# Minibinder design against an AAA+ ATPase domain-containing protein

The target is an AAA+ ATPase domain-containing protein from Pseudomonadota, possibly a single domain of it.

Target sequence: MEIPAFSQPEEHVPEKDQHFHFVESATRAILMGFAQNRRVYLYGPHGSGKSSHIEQVAARLNWPCIRINLDGHITRADLIGRDMVVIRDGKQVTEFVPGMLVWAMQRPIALILDEYDAGRPDVMFVIQRVLETQGKLTLLDQNQVITPHPCFRLLLRRTLLVRAMPQVSMSALRRLIKPSLTVGT

Starting binder sequence: PSPELEWISPLEFVLTLTGPISRQESDRNIVRALEIIGEKDDGYSFKMVIDESDPNRVTIRGYFVPKQ

Modelled complex:
């Protein structure tokens, strides 16, 4: 197994905590996600530090990393983007401003979706499409398909599966029969 | 068994486990490699090659790469 690393300084590379203690099983799982472009699911109790673990691996690989905490306030437009109207030369011009998911997908960056089991159903559906084979995302209003950058990585943290999620969210999770890397408590 | 650490140069090391090796021992060897690179200053990035193809010899080769 070969784990690549960036040789140049990059914006958004997490700072190293030289005293960070790695959990053995979690560390292999995260490295597999970076090396093989596997979708990583970290399971555990809320507040277990799972996202910090991913960031400390990324810091050592010099891999840029962005973290988004999904909650009831994150919308589909926050992930995909929205048209914005600006005034140029006294005329209204519409331009598309990408959301965080579309922006990250086009870059050599690791996107960490924290608490994704707490997201809205329409948000979970967008994430599900990216988690499927090839990870392509269709922007119908822009008539284009976003293909992930070869070095784009997606890592998810999930705290509970039992009864905390709406029916749609549970259905989205069950549809993904993909290789996943798991950390117990 | 404890991994054997060998420095090939100031920028390259090898961790070797010899004998029948469990997954747990190999996972510990990986953590040891990350601990070693964590001690390097921020002027370097790190590449890693893990070879587990031989059930009786597992190696991790680490390379420090100067940042540009």
């Amino acid at each position: 197994m070969e784990i690549p690393a960036f040789s140049q300084p990059e914006e958004h590379v997490p700072e190293k905590d030289q005293h960070f203690h790695f959990v053995e099983s979690a560390t292999r799982a995260i490295l597999m996600g970076f090396a093989q472009n596997r979708r990583v699911y970290l399971y555990g109790p809320h507040g277990s530090g799972k996202s910090s673990h991913i960031e400390q691996v990324a810091a050592r690989l010099n891999w840029p990393c962005i973290r988004i905490n999904l909650d009831g306030h994150i919308t589909r437009a926050d992930l995909i983007g929205r048209d914005m109207v600006v005034i140029r030369d006294g005329k209204q011009v519409t331009e598309f401003v990408p959301g965080m998911l579309v922006w990250a997908m086009q870059r050599p960056i690791a996107l960490i979706l924290d608490e994704y089991d707490a997201g809205r159903p329409d948000v979970m559906f967008v994430i599900q499409r990216v988690l499927e084979t090839q990870g392509k995302l269709t922007l119908l209003d822009q008539n284009q398909v976003i293909t992930p950058h070869p070095c784009f990585r997606l890592l998810l943290r999930r705290t509970l599966l039992v009864r905390a999620m709406p029916q749609v969210s549970m259905s989205a999770l069950r549809r993904l029969i993909k290789p996943s890397l798991t950390v117990g408590t | 068994p404890s991994p054997e650490l060998e420095w090939i140069s100031p920028l390259e090391f090898v961790l070797t486990l010899t004998g029948p090796i469990s997954r747990q021992e190999s996972d510990r060897n990986i953590v040891r490699a990350l601990e070693i690179i964590g001690e390097k200053d921020d002027g370097y990035s790190f590449k890693m090659v893990i070879d587990e193809s031989d059930p009786n010899r597992v190696t991790i080769r680490g390379y420090f790469v100067p940042k540009q």

Nothing here was tested in the laboratory: all structures and all effects on binding are computed predictions.

## Candidate 1

The change is M to A at position 48, in the binder's third strand. M48 forms a backbone hydrogen bond with target I3 and packs against it.

Predicted affinity falls, and the starting design remains the incumbent. The candidate has no reliable bound arrangement. Alanine can still make backbone hydrogen bonds, so the likely loss is the long nonpolar side chain that supports the strand pairing.

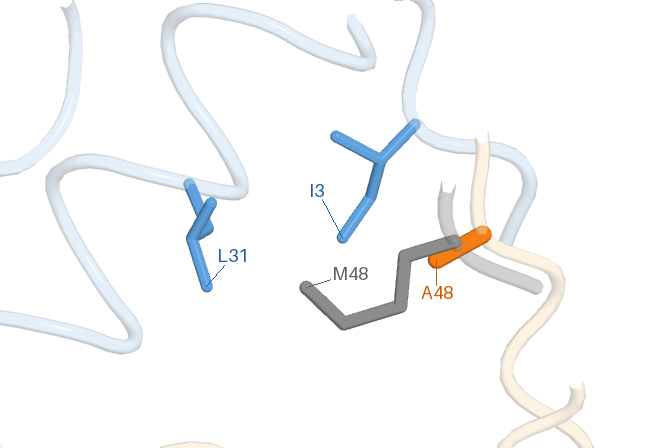
M to A at position 48 near target I3 and L31, with the old side chain gray, the new one orange and target residues blue. Only one of the repeated predictions is pictured each time, with dashes for its possible hydrogen bonds; a bond that most other predictions lack is treated as absent in the text.

## Candidate 2

Binder loop residue D42 forms a salt bridge with target K16. This candidate changes D to E at position 42.

The change is predicted to strengthen binding, and the candidate becomes the incumbent. E42 packs against K16 without the salt bridge. Its extra methylene may fit the lysine better while preserving a complementary charge, though the contacts do not clearly explain the gain.

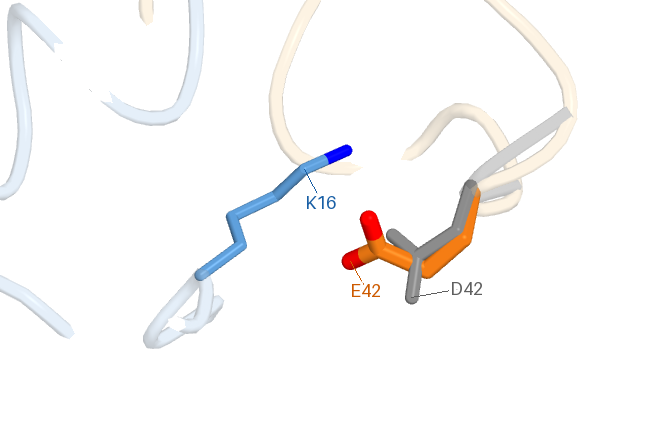
D to E at position 42, beside target K16.

## Candidate 3

G to V at position 38 adds a side chain to the binder's first helix, where G38 only grazes target K16, Q18 and R60.

Predicted affinity falls sharply, so the incumbent stays. The complex cannot be modelled with confidence. Glycine probably lets the helix approach the target closely, whereas valine needs more room and is itself a poor helix former.

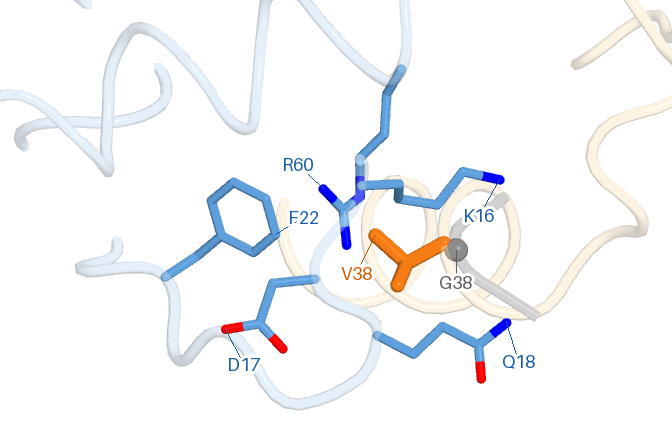
G to V at position 38, superimposed on the earlier pose, with target K16, Q18, F22 and R60.

## Candidate 4

The change is L to Y at position 34. In the same binder helix, L34 rests against target F22 and R60, and its backbone hydrogen-bonds to R60.

Binding is predicted to be much weaker, and the change is discarded. No dependable pose emerges. The space beside target F22 may suit a compact aliphatic group better than a long, rigid ring with a polar tip.

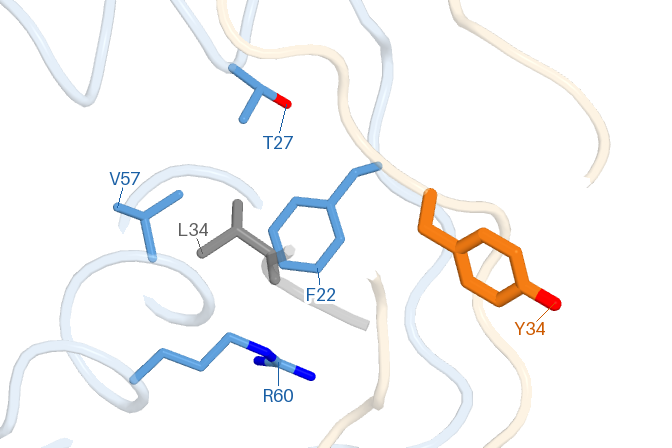
L to Y at position 34, overlaid on the earlier pose, among target F22, T27, V57 and R60.

## Candidate 5

Binder I50, in the third strand, makes a backbone hydrogen bond with target M1 and packs on target I3. The change is I to F at position 50.

The incumbent holds, as predicted affinity drops steeply. The candidate's placement on the target is uncertain. Branched isoleucine favors strands, and a bulkier ring may fit poorly beside target I3 and disturb the pairing.

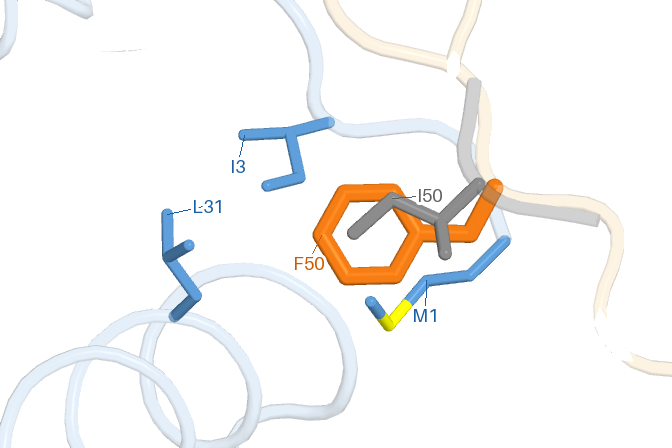
I to F at position 50, near target M1, I3 and L31.

## Candidate 6

This candidate changes S to P at position 45, in the binder's third strand. S45 hydrogen-bonds to the backbone of target F6.

Predicted affinity rises greatly, making this the new incumbent. P45 gives up that hydrogen bond and packs against target A5, L61 and N62. Binder L34 gains contact with target L31, binder Y44 with target S7, and the binder G38 backbone bonds to target Q18. Binder K40 loses its bond to target K16, and binder K67 stops packing on target P9 and N62. Proline often disrupts strands, but here its compact ring probably fills a partly nonpolar recess while stiffening the backbone.

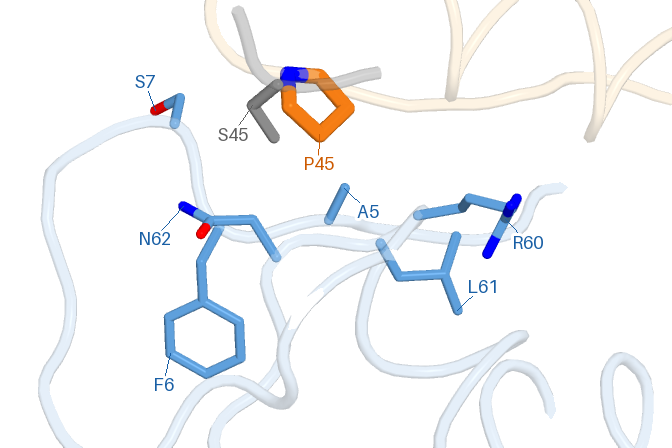
S to P at position 45, with target A5, F6, L61 and N62.

## Candidate 7

Two changes fall in the binder's first helix: I to L at position 30 and G to Q at position 38. I30 lightly brushes target T27, R28 and L31, while the G38 backbone bonds to target Q18.

The pair is predicted to weaken binding greatly and is not kept. L30 packs on target R28 and L31. Q38 packs on target Q18 and H19 and hydrogen-bonds to R60 and the backbones of Q18 and F20, while binder D41 gains a salt bridge with target K16. However, binder D27 no longer packs on target E24, nor binder L34 on target L31 and R60.

The new contacts may come at the cost of shifting the helix. That would agree with valine's result at position 38, although neither change is isolated here.

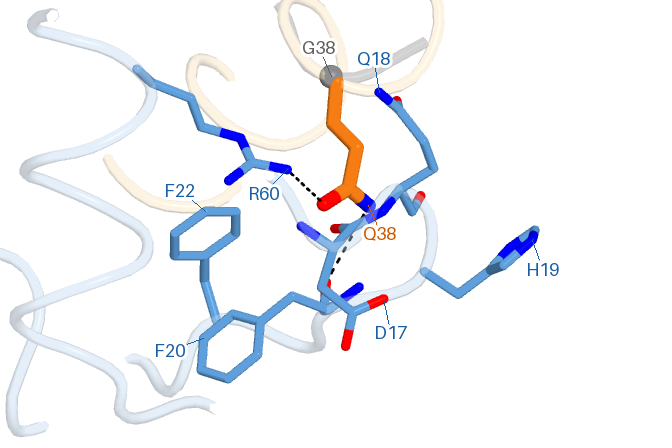
G to Q at position 38, with the old binder superimposed on the new pose, near target Q18, H19, F20 and R60.

## Candidate 8

The changes are L to F at position 34 and Y to E at position 44. Binder L34 lies against target F22, L31 and R60, and Y44, in the binder's third strand, covers target S7, Q8 and P9.

A large fall in predicted affinity leaves the incumbent in place. No trustworthy complex is obtained. Phenylalanine may crowd the site as tyrosine seemed to, and glutamate replaces a broad packing surface with a charge. Either or both could be responsible.

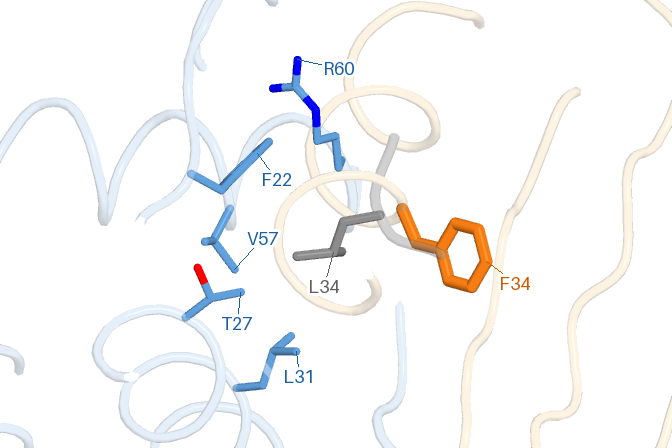
L to F at position 34, placed on the earlier pose, among target F22, L31, V57 and R60.

## Candidate 9

This candidate combines D to E at position 27 with L to A at position 34, both in the binder's first helix. D27 packs on target E24 and forms a salt bridge with target R28; L34 contacts target F22, L31 and R60.

Together they are predicted to weaken binding severely, and both are dropped. The binding mode is unresolved. Alanine probably leaves a gap where the aromatic residues were too large, but the longer acid could also misalign the salt bridge.

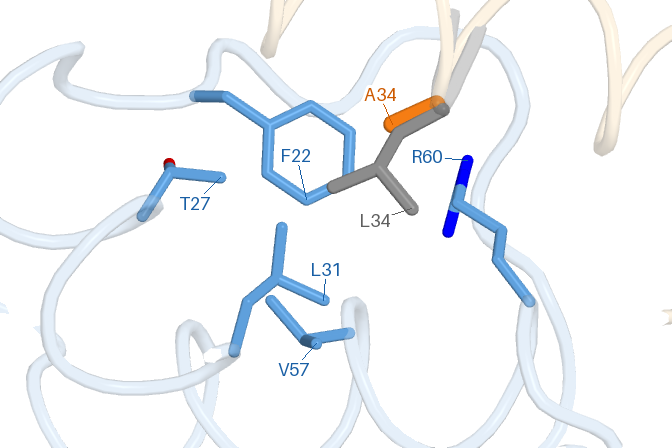
L to A at position 34, overlaid on the earlier pose, with target F22, L31, V57 and R60.

## Candidate 10

Y to L at position 44 replaces the binder ring that lies along target S7, Q8 and P9.

Predicted affinity is far lower, and the incumbent is retained. The candidate does not settle into a credible pose. Nonpolar character alone seems insufficient: a flat aromatic ring probably covers this loop better, especially at its proline.

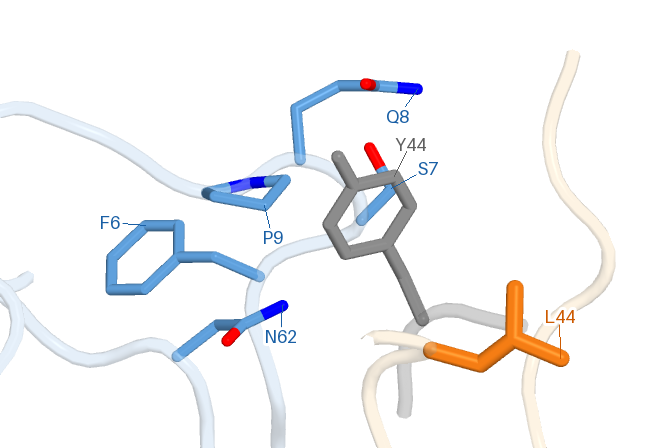
Y to L at position 44, alongside target S7, Q8 and P9.

## Candidate 11

The change is V to I at position 31. From the binder's first helix, V31 packs against target F22, E24 and T27.

Predicted affinity is essentially unchanged, so the incumbent keeps valine. I31 touches the same residues, and binder Q24 gains a hydrogen bond to target E24. The site appears to accommodate an extra carbon without benefiting from it.

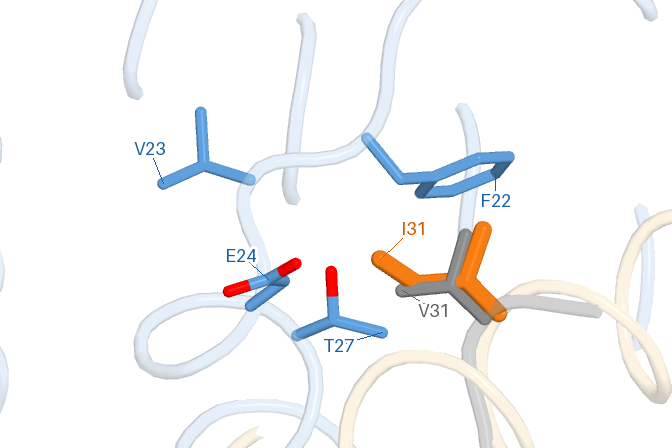
V to I at position 31, near target F22, E24 and T27.

## Candidate 12

The changes are I to M at position 37 and F to K at position 46. Binder helix residue I37 packs on target R60. Binder strand residue F46 shares a backbone hydrogen bond with target A5 and packs on target S7.

This combination is predicted to strengthen binding, and both changes enter the incumbent. M37 only skims R60, and K46 keeps the backbone bond without the S7 packing. Binder L34 now reaches target V57, binder E35 packs on target F22, and the binder P45 backbone bonds to target S7. Binder L34 loses target L31, and binder G38 its bond to target Q18.

Since both changed residues make less direct contact, the benefit may come from letting their neighbors settle differently. Neither change can be credited alone.

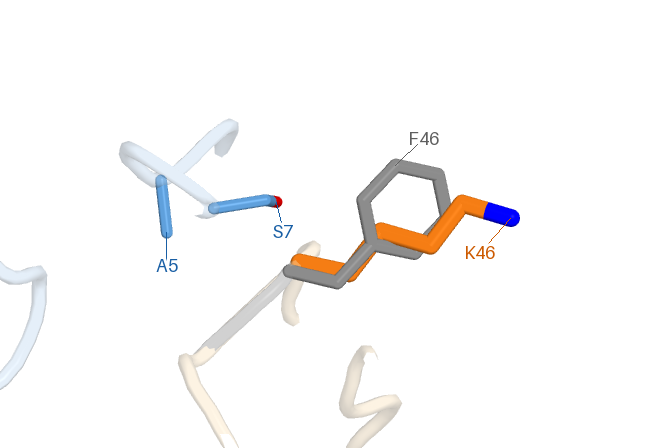
F to K at position 46, beside target A5 and S7.

## Candidate 13

This candidate pairs S to T at position 26 with Y to D at position 44. Binder helix residue S26 has marginal contact with target R28, while binder Y44 spans target S7, Q8 and P9.

Predicted affinity falls, and neither change is adopted. T26 remains marginal, D44 touches only target S7, and binder P45 loses its backbone bond to S7. Reduced coverage of the loop is the likelier cause, consistent with the other replacements of Y44, though an effect of threonine cannot be excluded.

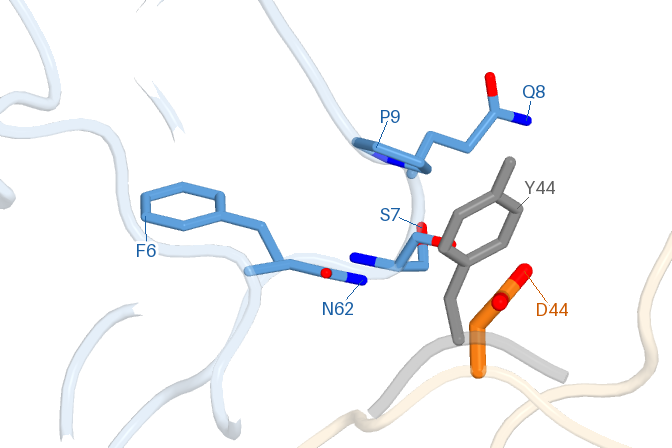
Y to D at position 44, with target S7, Q8 and P9.

## Candidate 14

The change is P to V at position 45. Binder P45 nestles against target A5, L61 and N62, with a backbone bond to target S7.

Valine is predicted to weaken binding substantially, so proline stays. V45 retains only the A5 contact, and binder Y44 loses target Q8. The two residues are similar in size, which suggests that proline's ring shape and backbone restraint matter.

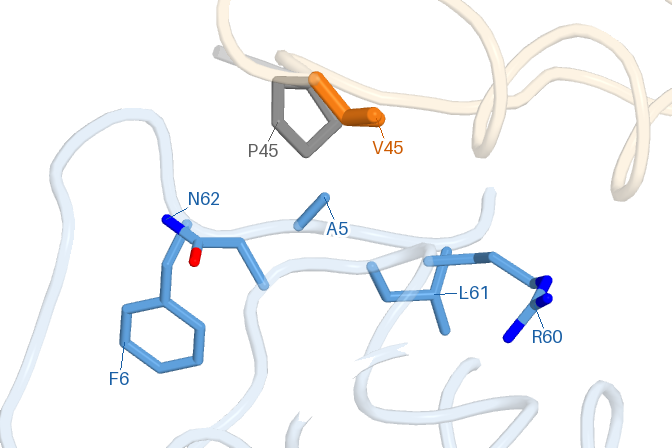
P to V at position 45, near target A5, L61 and N62.

## Candidate 15

Q to L at position 24 alters a residue in the binder's first helix that makes only faint contact with target E24.

Predicted affinity stays about level, and the incumbent is unchanged. L24 has no persistent contact with the target. The position probably lies too far toward the rim for this swap to matter.

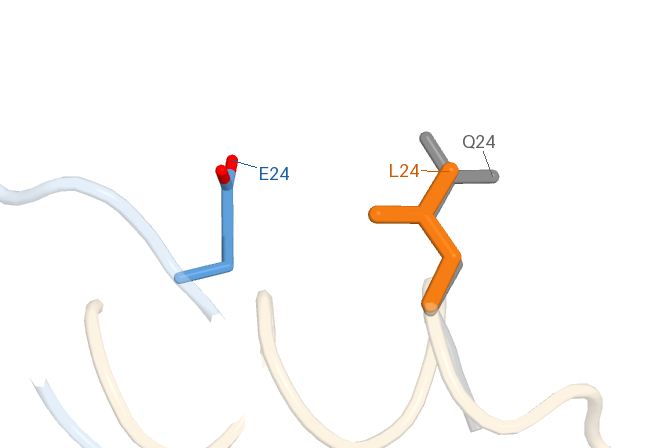
Q to L at binder position 24, near target E24.

## Candidate 16

This candidate changes P to Y at position 45, where the binder's proline contacts target A5, L61 and N62 and bonds through its backbone to target S7.

Predicted affinity falls a long way, and the change is rejected. Y45 packs on target P4 instead, and binder Y44 loses target S7, Q8 and P9. Tyrosine is probably too large for the recess and displaces this end of the strand.

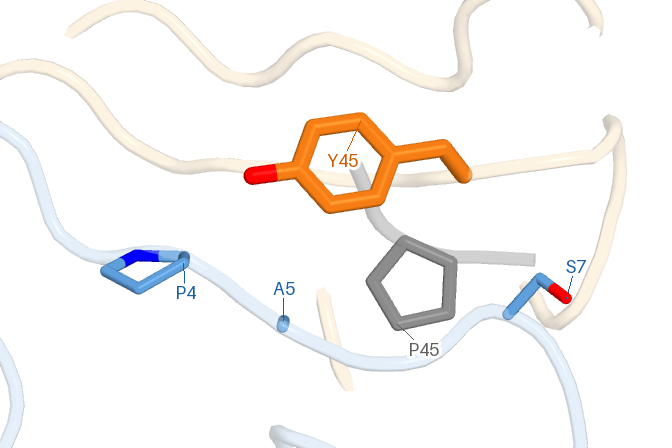
P to Y at position 45, with the old binder overlaid on the new pose, near target P4, A5 and S7.

## Final design

The best design is candidate 12. It carries D to E at position 42, S to P at position 45, I to M at position 37 and F to K at position 46. It is predicted to bind far more strongly than the starting design, with a confidently modelled interface.

Final binder sequence: PSPELEWISPLEFVLTLTGPISRQESDRNIVRALEIMGEKDEGYPKKMVIDESDPNRVTIRGYFVPKQ

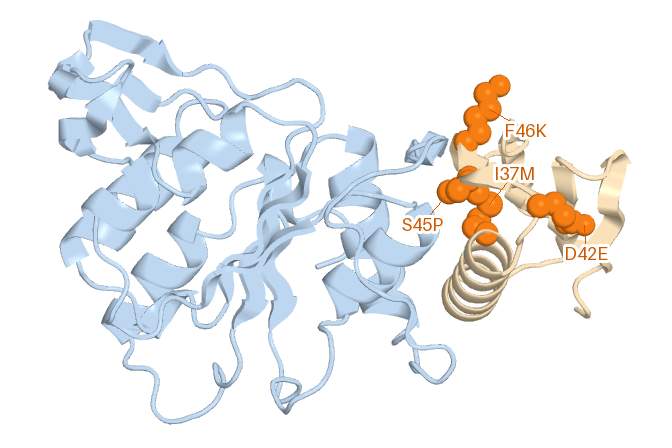
The final complex, with the target pale blue, the binder pale orange and side chains that differ from the start as orange spheres.

## What the target favors

The predictions favor a binder strand paired with the target's N-terminal segment. Binder K46, M48 and I50 make backbone bonds to target A5, I3 and M1, and binder K47 forms a salt bridge with target E2. Position 48 favors a long nonpolar side chain and position 50 a branched aliphatic one. Proline at 45 fits against target A5, L61 and N62 better than serine, valine or tyrosine, and tyrosine at 44 covers target S7 to P9.

Along the binder helix, the predictions favor leucine at 34, against target F22, V57, R60 and L61, with valine or isoleucine at 31 and glycine at 38. Binder D27 and E52 pair with target R28, and binder R28 with target E24, although these charges are not tested individually. Glutamate is preferred to aspartate at binder position 42, and methionine at 37 with lysine at 46 is favored as a pair.

The predictions argue against shortening the side chain at binder position 48, placing aromatic rings at 34, 45 or 50, adding bulk at 38, or removing the ring at 44. New contacts appear to be of little use when they displace the existing helix and strand packing.